The target is a CinA C-terminal domain-containing protein from Alkalibacterium sp. 20, possibly just one domain of it: MEKELTITAAESLTGGAFISLISSDTSAGSVLEGGIVTYSSDKKYKVLKVTRETINKFGVVSPECAIEMAEKSRKMFDADIGVGLTGVAGPSSLENQSPGTVWIGLSYKDEKPFAKHFYFGCERNENKRLAVLNAHELVRRMLLDKPINNQVYFEENR

The starting design is a 93-residue minibinder: SENFKILQIIKALGLIKYWKYVKKELGDKGMLKKIKKKLKEVLKDLAEMDSSFNEIADLAEKLSDGDDDDDEEIMDKLYKMLKKEMKKLLKKQ

The site spans a target helix carrying E126, R129, L130, L133, H136, E137, R140, L143 and L144, and a neighboring patch formed by E4, L5 and residues from L21 to V31. The binder lays helix 1 across both regions, with helix 2 near target E137 and R140 and helix 4 near target D25 and S27. Nothing here is measured: every structure and binding effect is a computational prediction.

Each design mutates the best binder so far, which we call the template.

## Design 1: L26→E, K34→R

If we introduce L26→E and K34→R, we see looser predicted binding. In the template, L26 on helix 1 grazes target E126, and K34 on helix 2 forms a salt bridge with target E155. Arginine keeps that positive charge, while glutamate at 26 could repel E126. The mutant has no reliable pose, so this remains a guess.

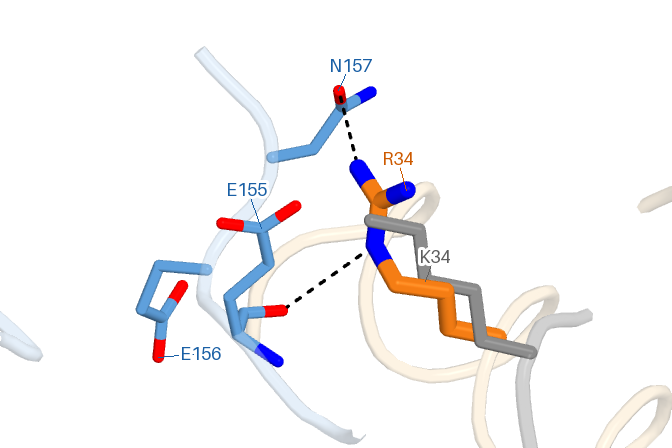
K34→R near target E155, E156 and N157, with the old side chain gray, the new one orange and target residues blue. Each close-up shows one of several predicted models, with close polar atoms joined by dashes; some don't hold up in repeat predictions, and the text doesn't count them.

## Design 2: Y18→L, M86→Q

Y18→L with M86→Q ranks below the template in predicted binding. Y18 on helix 1 hydrogen-bonds to target E126 and packs against E126, R129, L130 and L133. Leucine lacks both the hydroxyl and the broad ring, a plausible loss. Glutamine also replaces a helix 4 methionine resting on target D25 and S27, and the pose is too uncertain to separate the two effects.

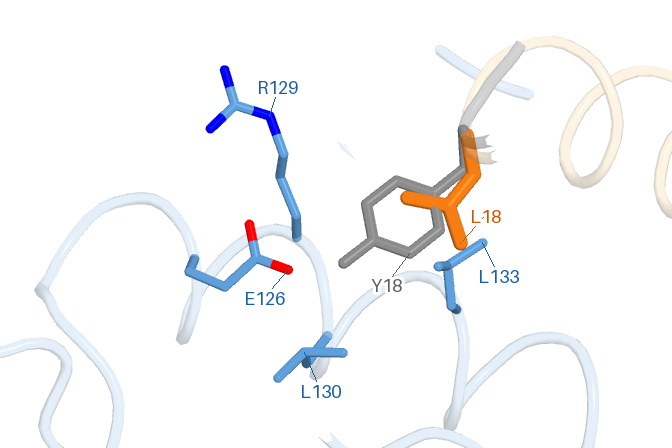
Y18→L, laid onto the earlier pose, beside target E126, R129, L130 and L133.

## Design 3: L15→F, L90→A

Mutating L15→F and L90→A weakens predicted binding. L15 on helix 1 lies against target F154, and L90 on helix 4 against target S27. A rigid ring might crowd the first contact, and alanine might fall short of the second, but no dependable pose shows either.

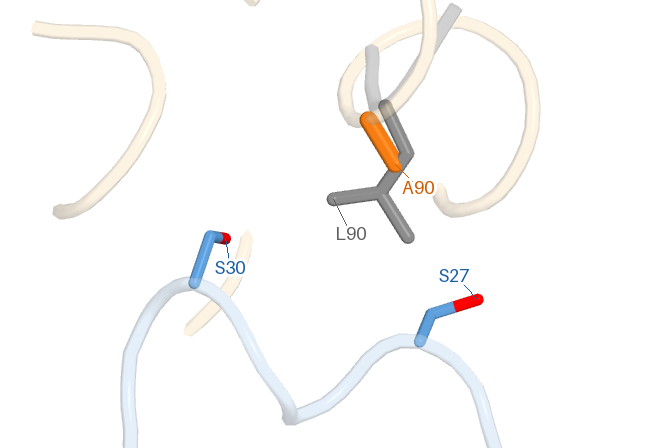
L90→A, laid onto the earlier pose, near target S27 and S30.

## Design 4: E2→I, M86→V

With E2→I and M86→V, we see much tighter predicted binding. Position 2 keeps its backbone hydrogen bond to target E4 while shedding a negative charge near that acid. The shorter V86 only brushes target D25 and S27. Binder I10 gains packing against target L21, while I6, K17 and D28 each lose a contact. These changes do not readily explain so large a gain. Both mutations enter the template.

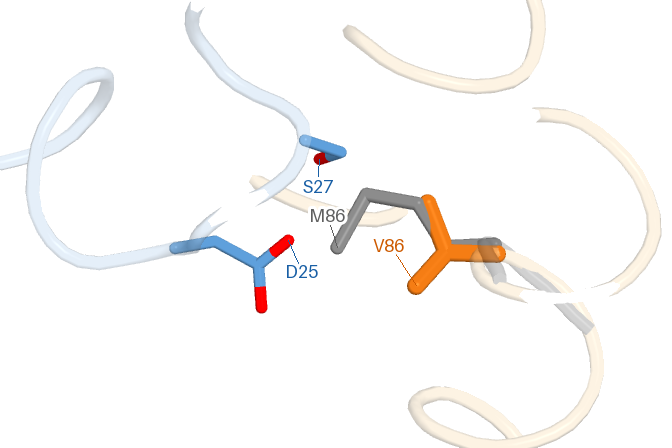
M86→V beside target D25 and S27.

## Design 5: F4→Y, I10→L, M49→L

The calculation places F4→Y, I10→L and M49→L far below the template. On helix 1, F4 packs against target L143 and L144, and I10 against target L21 and I22. M49 on helix 2 skims target L144. An added hydroxyl or a differently branched side chain may suit these greasy surfaces poorly, though the mutant's placement is uncertain.

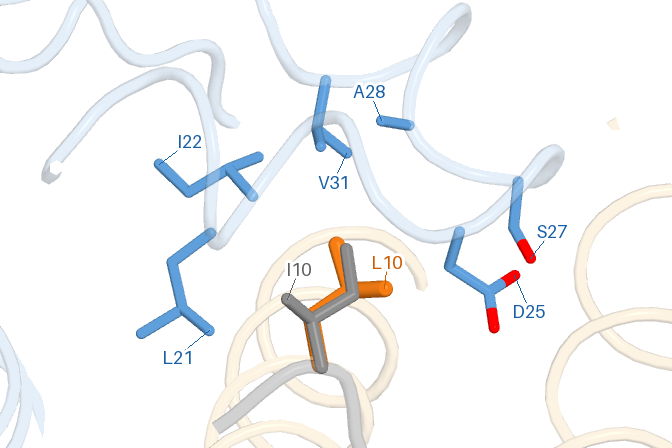
I10→L among target L21, I22, D25 and V31.

## Design 6: S1→Y, I10→F, K17→N

Together, S1→Y, I10→F and K17→N greatly weaken predicted binding. In the template, S1 hydrogen-bonds to target E4, and K17 has only a glancing contact with target S24. Phenylalanine may fit less well than isoleucine against target L21 and I22, but with three mutations and no trustworthy pose, the cause is open.

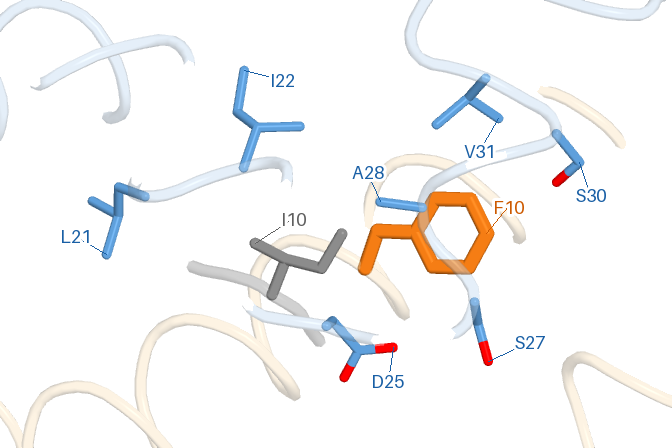
I10→F among target L21, I22, D25 and S27.

## Design 7: L15→R, K83→D

Introducing L15→R and K83→D gives much looser predicted binding. Arginine puts a charge where leucine meets target F154. On helix 4, aspartate replaces a lysine that forms a salt bridge with target D25, potentially turning attraction into repulsion. Either could hurt, and the mutant cannot be placed with confidence.

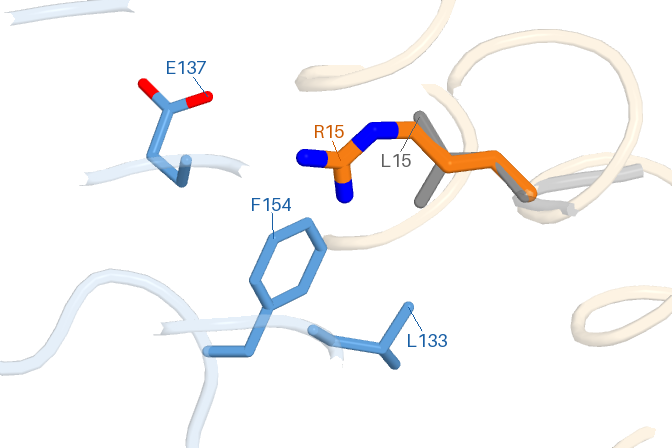
L15→R, laid onto the earlier pose, near target L133, E137 and F154.

## Design 8: N3→D, Y21→N, L26→F

N3→D, Y21→N and L26→F land far below the template in predicted binding, without a reliable pose. N3 packs against target E4, L5 and V31 and hydrogen-bonds to E4, L5 and S30. Aspartate has a similar shape but no side-chain hydrogen-bond donor, and it brings a negative charge near E4. Binder position 21 also gives up the ring that lies against target R129, while position 26 grows bulkier near target E126.

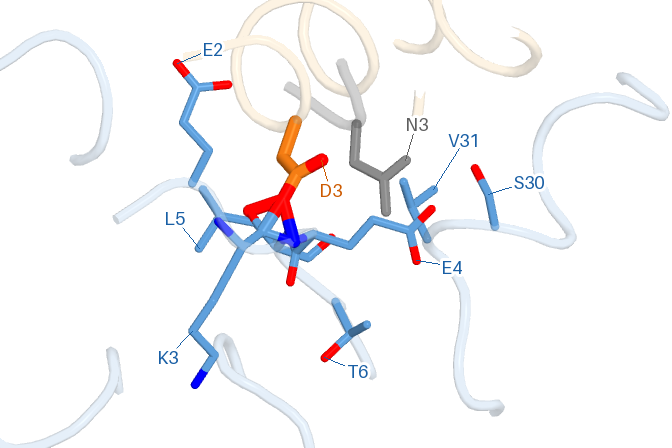
N3→D beside target E4, L5, S30 and V31.

## Design 9: K38→L, L90→V

The pair K38→L and L90→V greatly strengthens predicted binding. K38 on helix 2 forms a salt bridge with target E137 but also sits close to the positive target residues R140 and R141. Leucine gives up the bridge and a contact with target F154 while still packing against E137, so relief from repulsion may outweigh those losses.

V90 keeps its contact with target S27 and adds G29, and binder E41 gains a salt bridge to target K146. Neither mutation can take sole credit, and both join the template.

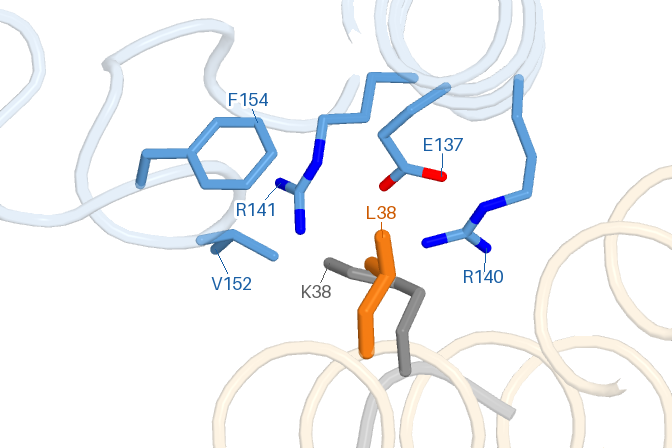
K38→L near target E137, R140, R141 and F154.

## Design 10: S1→P, K11→E, V42→A

If we introduce S1→P, K11→E and V42→A, predicted binding loosens. K11 on helix 1 packs against target H136 and E137, forms a salt bridge with E137 and hydrogen-bonds to the backbone of L133. Glutamate keeps only faint contacts, perhaps repelled by E137. A42 on helix 2 scarcely reaches target R140, and P1 loses the hydrogen bond to target E4. The pose shifts, and binder N3 and I10 lose some of their packing.

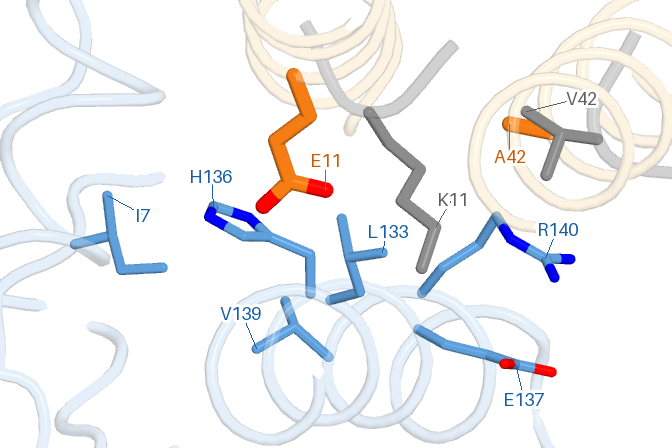
K11→E and V42→A near target L133, H136, E137 and R140.

## Design 11: I2→N, K37→W

I2→N with K37→W comes out about level with the template in predicted binding. K37 on helix 2 has no lasting target contact, whereas tryptophan packs against target E137 and F154. However, the pose shifts, position 2 lets go of target E4, and binder I10 trades target L21 for S27 and A28. Gains and losses may cancel, and the template stays.

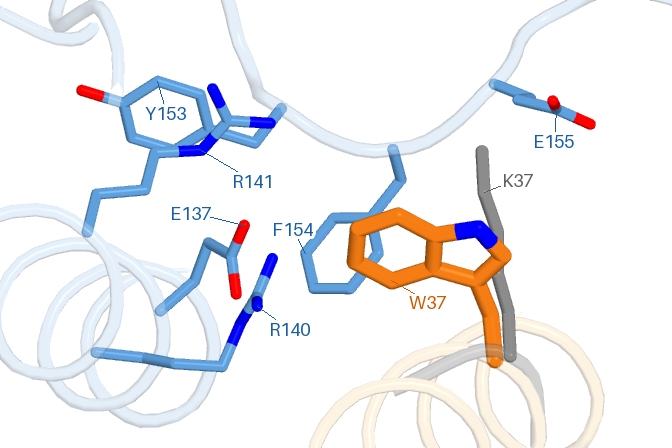
K37→W near target E137 and F154, with the old binder laid onto the new pose.

## Design 12: K11→H, I35→V, L38→N

Mutating K11→H, I35→V and L38→N strengthens predicted binding. H11 still packs against target H136 and E137, with a hydrogen bond to E137 in place of the salt bridge. N38 also hydrogen-bonds to E137, where leucine only packed. Position 35 on helix 2 has no steady target contact before or after. Two largely uncharged donors may suit an acid with arginines nearby. All three mutations carry forward.

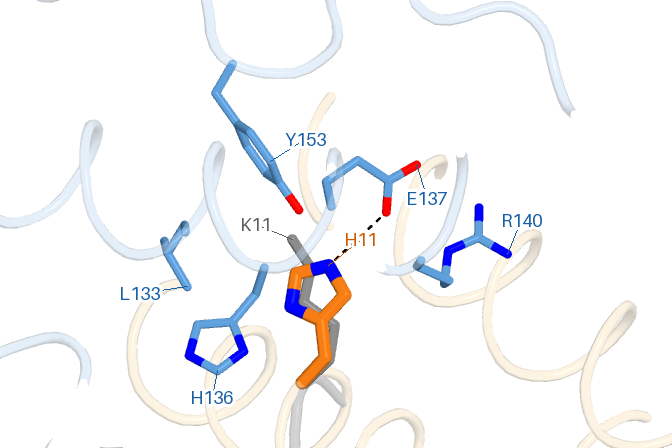
K11→H beside target L133, H136, E137 and R140.

## Design 13: I10→F, M31→Y, V42→H

With I10→F, M31→Y and V42→H, we see much looser predicted binding. F10 keeps target I22 but leaves L21 for D25, S27 and A28. Y31 on helix 2 packs against target L130, which methionine only grazed, and H42 still lies against target R140. Lost packing on L21 may contribute: every replacement of I10 so far accompanies a large drop, though always alongside other mutations.

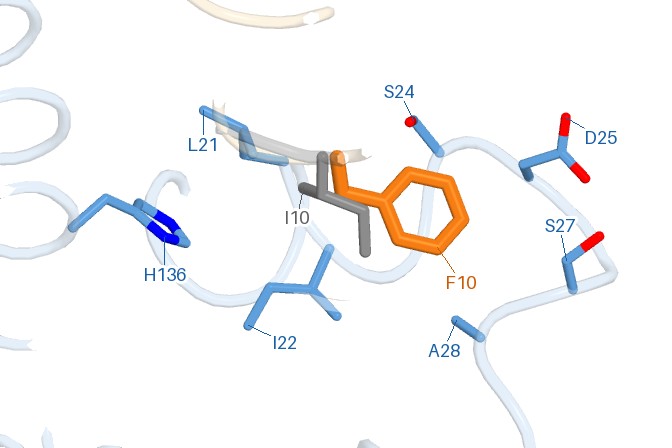
I10→F among target L21, I22, D25, S27 and A28.

## Design 14: V42→D, D45→E

The calculation puts V42→D and D45→E below the template. D42 gains a salt bridge to target R140 but sits near the like charge of target E137. Further along helix 2, E45 keeps the salt bridges to target R140 and K146 but loses packing against L144. Binder N38 loses its hydrogen bond to E137, and E41 its bridge to R140, so the new acid may disrupt more than it adds.

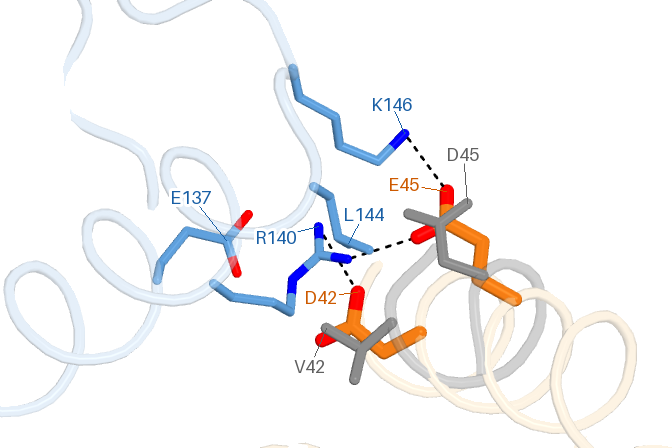
V42→D and D45→E near target E137, R140, L144 and K146.

## Design 15: S1→M, I2→P

S1→M and I2→P leave predicted binding about as it is. Both positions lose their hydrogen bonds to target E4: M1 just brushes it, and P2 packs against it. Those bonds at the binder's tip appear dispensable. The template stays.

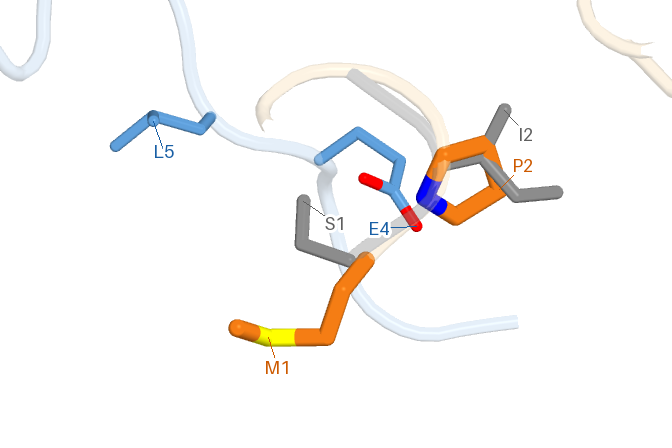
S1→M and I2→P beside target E4 and L5.

## Design 16: Y21→H, N38→V

If we introduce Y21→H and N38→V, predicted binding holds roughly steady. H21 still packs against target R129, but its hydrogen bond goes to E126 instead of R129. V38 trades the hydrogen bond to target E137 for packing against Y153. These exchanges may balance, and neither mutation is kept.

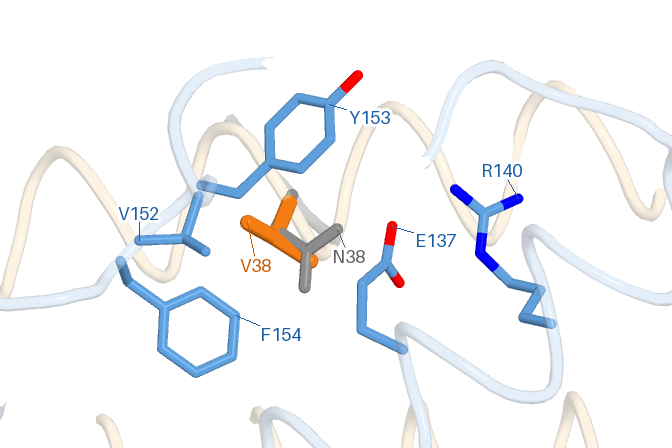
N38→V near target E137, R140 and Y153.

## What this target wants

The best binder overall is design 12: SINFKILQIIHALGLIKYWKYVKKELGDKGMLKKVKKNLKEVLKDLAEMDSSFNEIADLAEKLSDGDDDDDEEIMDKLYKMLKKEVKKLVKKQ

It carries E2→I, K11→H, I35→V, K38→N, M86→V and L90→V. Its predicted binding is far better than the starting design's, and its interface is modelled with confidence.

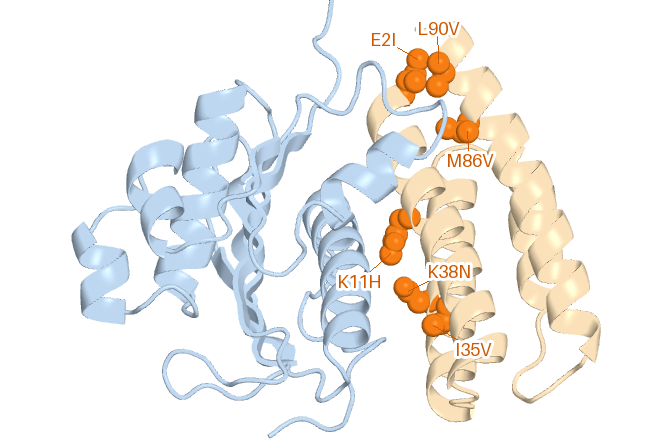
The final complex, with the target pale blue, the binder pale orange and side chains that differ from the start as orange spheres.

Every design changes several residues at once, so preferences at single positions are inferences. On helix 1, the predictions favor keeping hydrophobic F4 against target L143 and L144, L7 against target V31, and I10 against target L21 and I22. They also favor N3 for its hydrogen bonds around target L5 and S30, Y18 for its packing and hydrogen bond at target E126, and a ring at position 21 against target R129.

Around target E137, the favored arrangement is a donor such as histidine at binder position 11 and an uncharged residue at 38. Binder E41 and D45 pair with target R140 and K146, while a compact, nonpolar V42 rests on R140. On helix 4, the predictions favor K83 opposite target D25, with valines at 86 and 90.

The predictions discourage replacing I10, Y18 or V42, and placing acids at binder positions 3, 11, 42 or 83, each near an acid on the target. A new salt bridge or extra packing is no guarantee of tighter predicted binding, especially when it displaces contacts the binder already makes.